At the center of this binding site lay a methionine, its flexible, sulfur-bearing side chain reaching out from a β-strand toward both helices of a 65-residue minibinder. The target was a YtkA-like domain-containing protein from Pseudomonadota, possibly just one domain of it. Every structure and binding outcome described here was computed, not measured.

Target sequence: MKPFWLLAAMATLLTAPLAAQAEDHTGHTMPGMNHGADPHASHGQTGMFMRTVEVDGIAVTFHVMPTTPDMDHGGTHNLMVKFAQGGGEVMPTGANSKVIHPGDVEESHMLMKMGGWWMAGYDLSAQGAHQIMVLFMTDDGAKHFTGIWYPNEP

Starting binder sequence: QILESMSDEDLVRLFSALNNAYQEKKKKGGSGDSSFDSEVADMSLKELQKAADKIFDILYRRSRQ

Backbone model:
Amino acid sequence: MKPFWLLAAMATLLTAPLAAQAEDHTGHTMPGMNHGADPHASHGQTGMFMRTVEVDGIAVTFHVMPTTPDMDHGGTHNLMVKFAQGGGEVMPTGANSKVIHPGDVEESHMLMKMGGWWMAGYDLSAQGAHQIMVLFMTDDGAKHFTGIWYPNEP
Amino acid sequence: QILESMSDEDLVRLFSALNNAYQEKKKKGGSGDSSFDSEVADMSLKELQKAADKIFDILYRRSRQ
């Protein structure tokens, strides 16, 4: 069965939901993020970036790393996301990501599950703040949204 | 338009099916037979991504309301 007309019609109707989300509705702001008081903050110069936020009792860890020949998922950087709750790993039933780049340019990728990480490649080299967002579903049927700014808040 | 008429519960189930299909295509195929799996099995990676993106936007907007 090939219901492409159904999905194609849906694709054309949602191109304008726009920056109506200019308000931060991830539900959890990122002002509580540390300044990287970690004495190893200089290792971030090799491209290591990590931020953990909490949504609905779930800890969501974002890793951003430059693409290397050994880890190339299409882009200048790899986004890697992990989910945990109550000291245990949480495995979403599905996860998608979106990045709003400087200049309001949107890039979206479904996250590929690789072990305990959910990964996609993104072009994050542009100067400015990139808003990284994740939608994920838990096995109770709930949906969760969260996000961070990379490399810094605007 | 048709995604917009779907309930949040059905959008979540469809999103999960799109994700399953995506993971299986990255692993060189697979099998699945859930309420939506057969309808999405023939979708390309680009089509899966576009559909998931639209569901993301709908659910995000609804969560603000």

That methionine was the target's Met110. Nearby, Leu135, Met137 and Phe145 offered a nonpolar surface bordered by Lys98 and Lys143. Each variant was made from, and compared with, the best design so far, called the parent.

## Gln23

Q23W replaced a glutamine in the binder's first helix that hydrogen-bonded to the backbone of the target's Leu111 and Lys113 and lay against Met112. The variant's affinity was estimated to be lower than the parent's. No reliable bound structure emerged, perhaps because a rigid indole could not fit where a slender amide had approached the backbone.

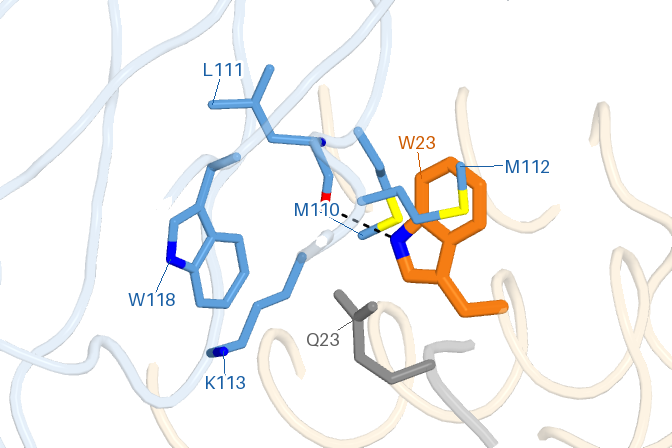
Q23W near the target's Leu111, Met112 and Lys113, with the old side chain in gray, the new in orange and target residues in blue. Only one of the repeated predictions is pictured each time, with dashes for its possible hydrogen bonds; the text follows the consensus of the predictions, so the two can differ.

## Ser16

S16V removed a first-helix hydroxyl that hydrogen-bonded to the target's Thr93. With valine, the binder was predicted to bind more avidly, and the substitution was kept. Valine nestled against both Thr93 and the target's Met137, suggesting that burying nonpolar surface here was worth more than an exposed hydrogen bond.

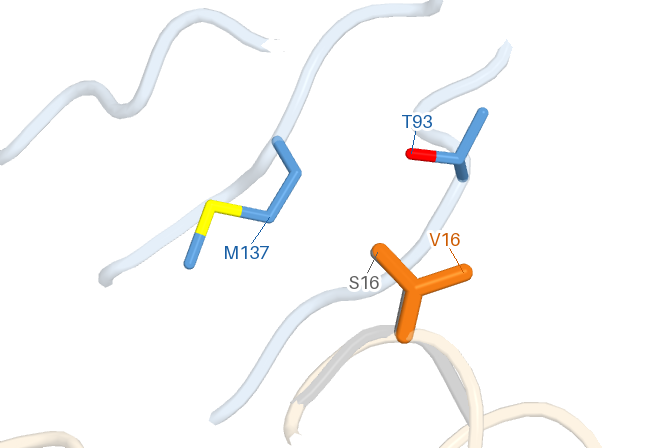
S16V beside the target's Thr93 and Met137.

## Leu18 and Leu59

L18D/L59Q changed a leucine in each helix: Leu18 grazed the target's Met110, and Leu59 rested on its Lys143 and Phe145. Together they greatly worsened predicted binding. The complex could not be modelled with confidence. Polar groups may have disrupted packing against the target or within the binder, but neither substitution could be blamed individually.

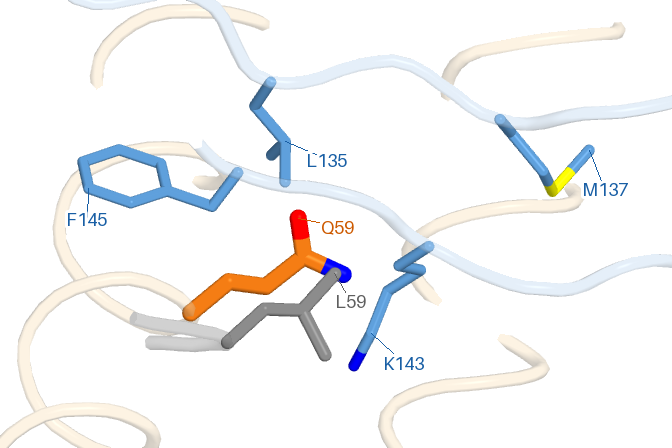
L59Q among the target's Leu135, Met137, Lys143 and Phe145.

## Arg64

R64Y altered the end of the second helix, where arginine made no lasting contact with the target. Affinity was estimated to be close to the parent's, and the parent was retained. Tyrosine only brushed the target's Phe145, probably too lightly for the rings to stack usefully.

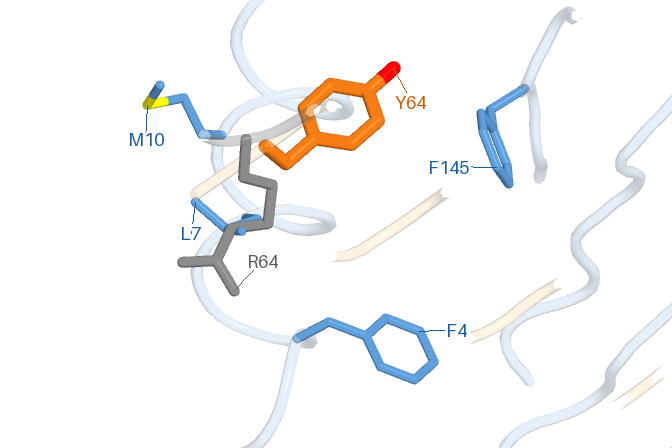
R64Y with the target's Phe4, Leu7, Met10 and Phe145.

## Asp8

D8W replaced the first-helix aspartate that formed a salt bridge with the target's Lys143. With tryptophan, the binder was expected to bind far less avidly. No dependable binding mode was found. Losing the charge pair was a likely cause, although the added bulk may also have mattered.

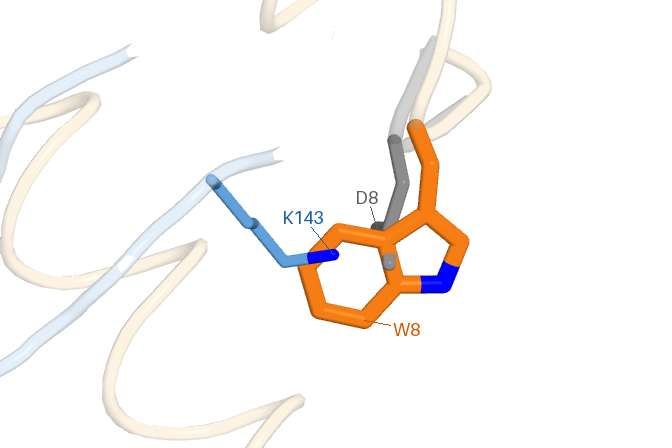
D8W near the target's Lys143.

## Val12

V12A shortened a first-helix side chain that touched the target's Met137 and Lys143. The substitution worsened predicted binding and was dropped. Alanine still met Met137 but no longer reached Lys143, so valine's branches probably filled useful space between the methionine and the lysine's hydrocarbon stem.

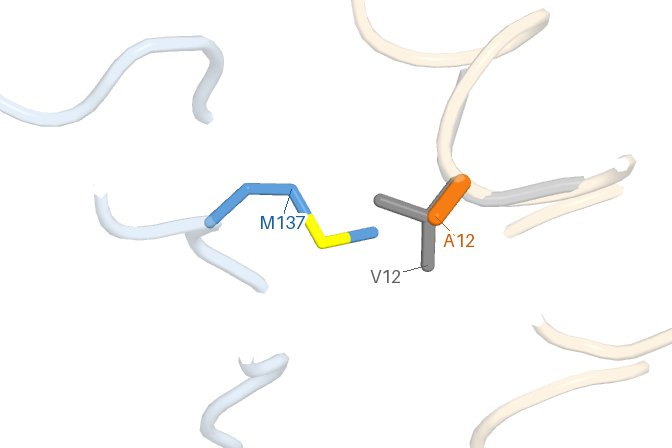
V12A beside the target's Met137.

## Arg64 again

R64Q removed the charge from the arginine that sat clear of the interface. The variant's estimated affinity stayed near the parent's, and it was not adopted. Glutamine skimmed the target's Lys2, while the binder's Phe56 lost touch with the target's Val134. Neither difference appeared to matter much.

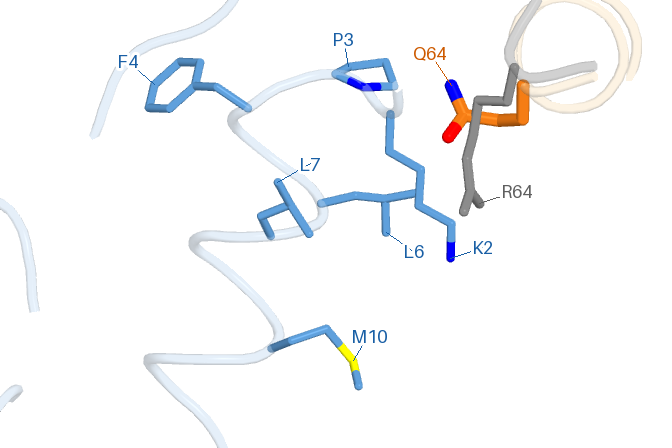
R64Q near the target's Lys2, Pro3 and Phe4.

## Asn19 and Arg64

N19S/R64K combined substitutions in both helices. Asn19 had touched the target's Gly94 and Met110 and hydrogen-bonded to the backbone of Ala95, while Arg64 had no stable partner. With this pair, the binder was predicted to bind more avidly, and both were carried forward.

The binder shifted on the target, leaving Ser19 against Gly94 and Lys64 unengaged. A smaller residue may have let the helix settle more comfortably on the strand. The earlier indifference of position 64 pointed toward the serine, but neither substitution was tested alone.

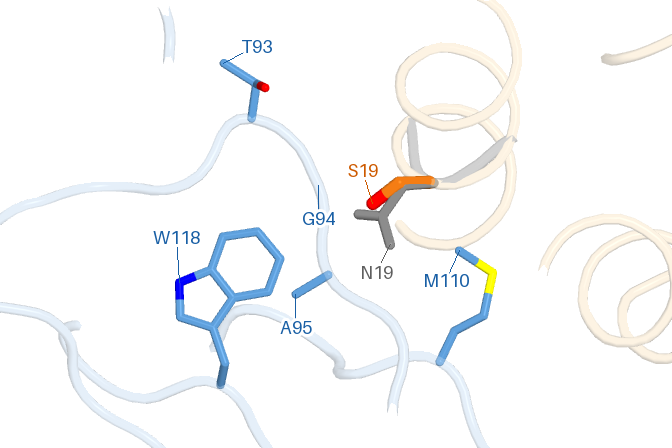
N19S with the target's Gly94, Ala95 and Met110.

## Tyr22 and Leu59

Y22L/L59W removed a first-helix ring lying on the target's Met110 and enlarged the leucine next to its Lys143 and Phe145. The combination sharply worsened predicted binding. It yielded no trustworthy complex. The loss of a methionine–aromatic contact, crowding by tryptophan, or both could have been responsible.

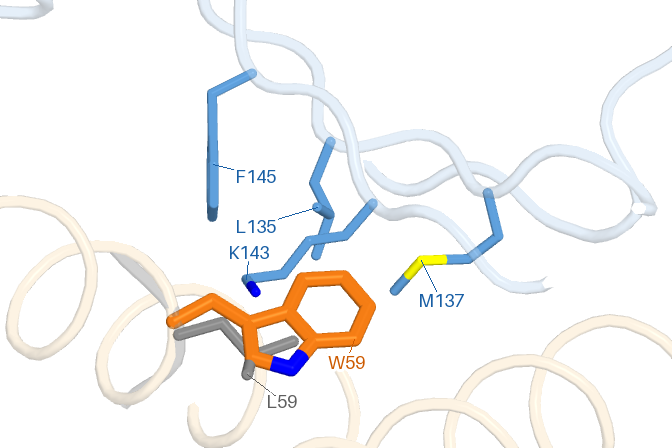
L59W among the target's Leu135, Met137, Lys143 and Phe145.

## Ser19

S19L placed a larger, nonpolar residue where the binder's serine touched the target's Gly94. Estimated affinity fell below the parent's, so serine stayed.

Leucine reached the target's Met110 and Trp118 as well as Gly94, and the binder's Glu39, Met43 and Glu47 met the target's Leu7, Met10 and Leu14, respectively. However, the binder's Val16 left Met137, its Gln23 lost a hydrogen bond to the Lys113 backbone, and its Gln49 lost one to Asn96. The extra bulk seems to have gained new contacts by prying established ones apart.

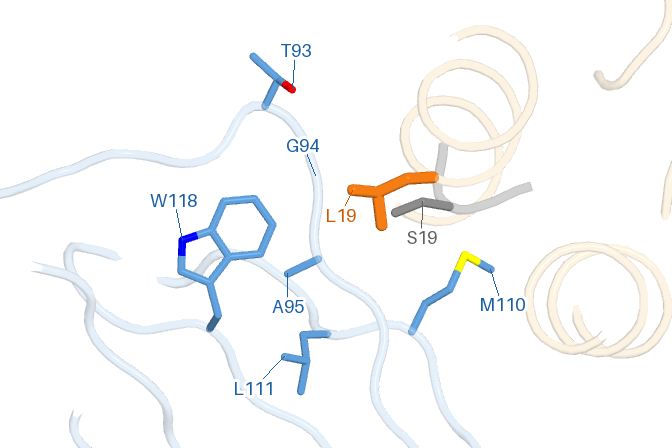
S19L among the target's Gly94, Met110 and Trp118.

## Asp57

D57N neutralized the second-helix aspartate paired with the target's Lys98. With asparagine, the binder was expected to bind much as before, and the parent was retained.

A hydrogen bond to Lys98 replaced the salt bridge, and the binder moved. The backbone of its Ala52 gained a hydrogen bond to the target's Asn96, while its Gln49 lost contacts with Asn96, His109 and the Met110 backbone. A neutral polar partner apparently sufficed for this lysine.

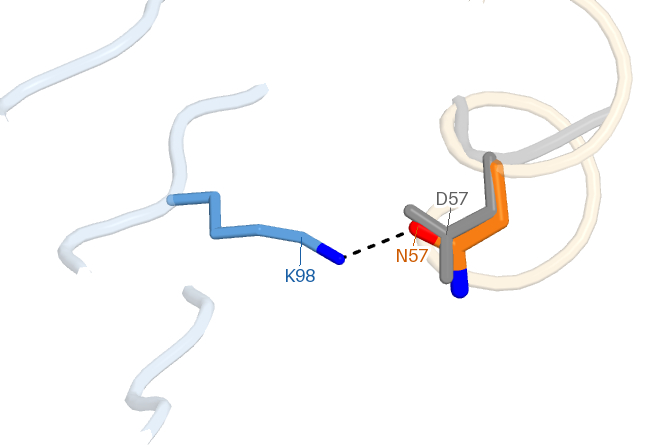
D57N beside the target's Lys98.

## Leu59

L59D put a carboxylate in place of the binder's leucine against the target's Lys143 and Phe145. This single substitution greatly worsened predicted binding. No convincing bound arrangement remained. Despite the lysine's positive charge, the position probably needed hydrocarbon to cover its stem and the neighboring ring. A preference for a medium-sized nonpolar residue would also fit the paired variants carrying glutamine or tryptophan here.

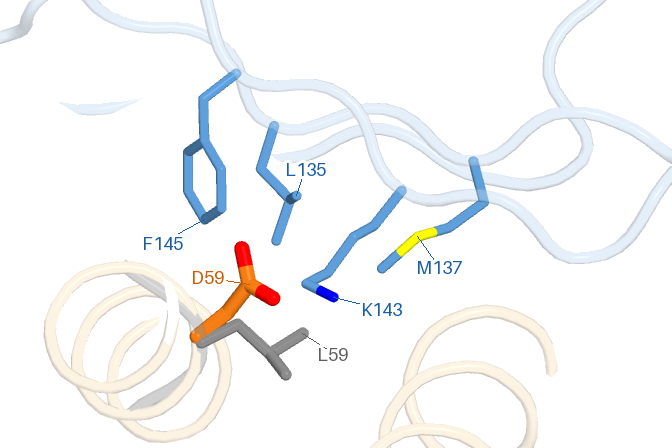
L59D among the target's Leu135, Met137, Lys143 and Phe145.

## Ile2

I2L exchanged isomers in the binder's N-terminal loop, where isoleucine had no persistent target contact. Affinity was estimated to be about the same as the parent's, and isoleucine stayed. Leucine found no partner either, as might be expected of so conservative a change away from the interface.

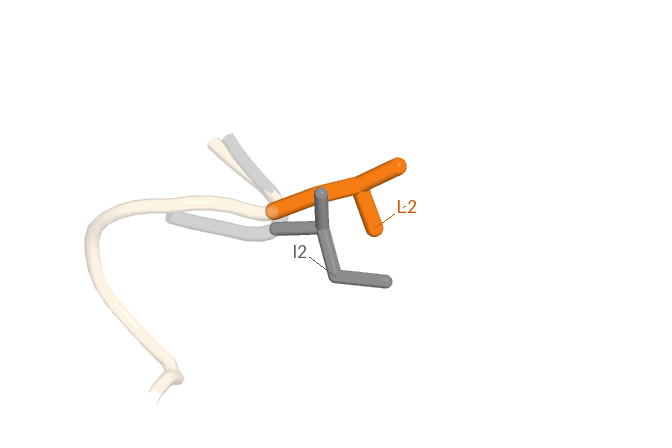
I2L, with no target residue close enough to be drawn.

## Lys27

K27S shortened a first-helix lysine that only grazed the target's Met112. With serine, the binder was predicted to bind about as well as before, and the substitution was not kept. Although the binder shifted, serine made the same glancing contact, suggesting that neither length nor charge mattered much here.

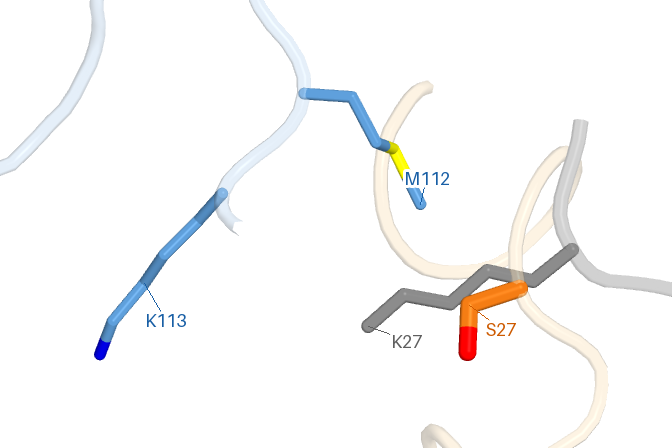
K27S near the target's Met112 and Lys113.

## Ala52

A52N introduced an amide where a second-helix alanine lay against the target's Met110. The substitution greatly improved predicted binding, and the variant became the parent.

Asparagine also lay against Met110. Elsewhere, the binder's Ser19 gained a hydrogen bond to the target's Ala95 backbone, while its Gln23 lost one to the Leu111 backbone and its Asp53 lost one to Ser108. The larger side chain may have adjusted how the helices sat, but these contacts did not explain the size of the gain.

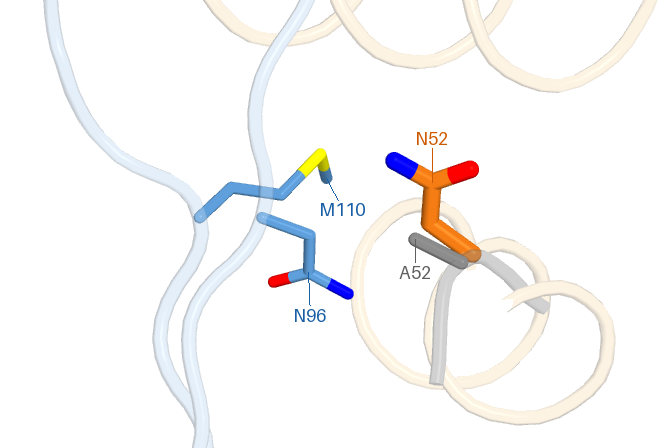
A52N with the target's Asn96 and Met110.

## Phe15

F15L replaced a first-helix ring that spanned the target's Gly94, Ala95, Asn96, Leu135 and Met137. The variant's affinity was estimated to be far below the parent's, and it was discarded. Its placement on the target became uncertain. Leucine, though still nonpolar, probably lacked the broad, flat face needed to cover this patch.

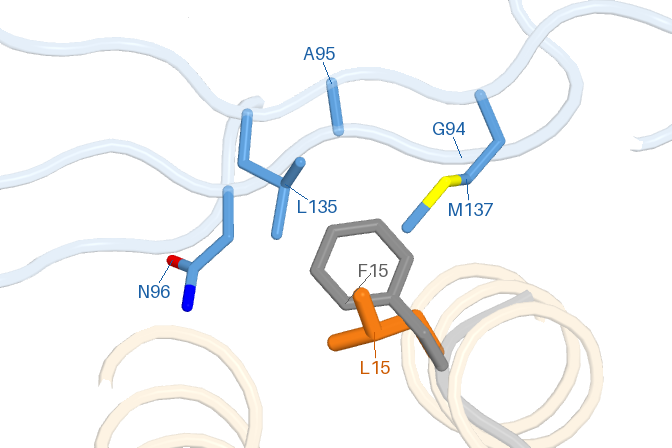
F15L with the target's Gly94, Ala95, Asn96, Leu135 and Met137.

## What the target favored

The best design carried S16V/N19S/A52N/R64K. It was predicted to bind far better than the starting design, with a confidently modelled interface.

Final binder sequence: QILESMSDEDLVRLFVALSNAYQEKKKKGGSGDSSFDSEVADMSLKELQKANDKIFDILYRRSKQ

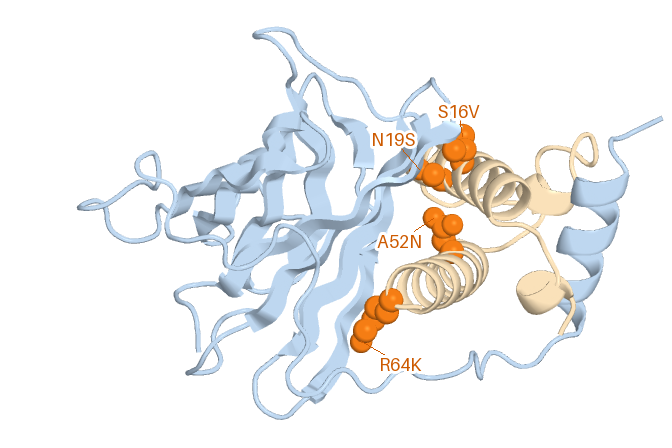
The final complex, with the target in pale blue, the binder in pale orange and side chains that differ from the start as orange spheres.

The predictions favored a closely fitted nonpolar core on the target's strands. On the binder, this meant an aromatic ring at position 15, valines at 12 and 16 against the target's Met137, and leucine at 59 against the target's Lys143, whose charge was best met by an acid at 8. The binder's Phe56 and Tyr60 covered the target's Phe145, though neither was varied.

Around the target's Met110 and Gly94, the predictions preferred asparagine to alanine at binder position 52 and serine to leucine at 19. The binder's Tyr22 and Gln49 also held Met110, but their individual contributions were not tested. Position 57 accepted either an acid or an amide opposite the target's Lys98, and positions 2, 27 and 64 tolerated the substitutions tried.

The changes to avoid, by these predictions, were shrinking the binder's Val12 or Phe15, placing an acid at 59, and introducing tryptophan at 8 or 23 or leucine at 19.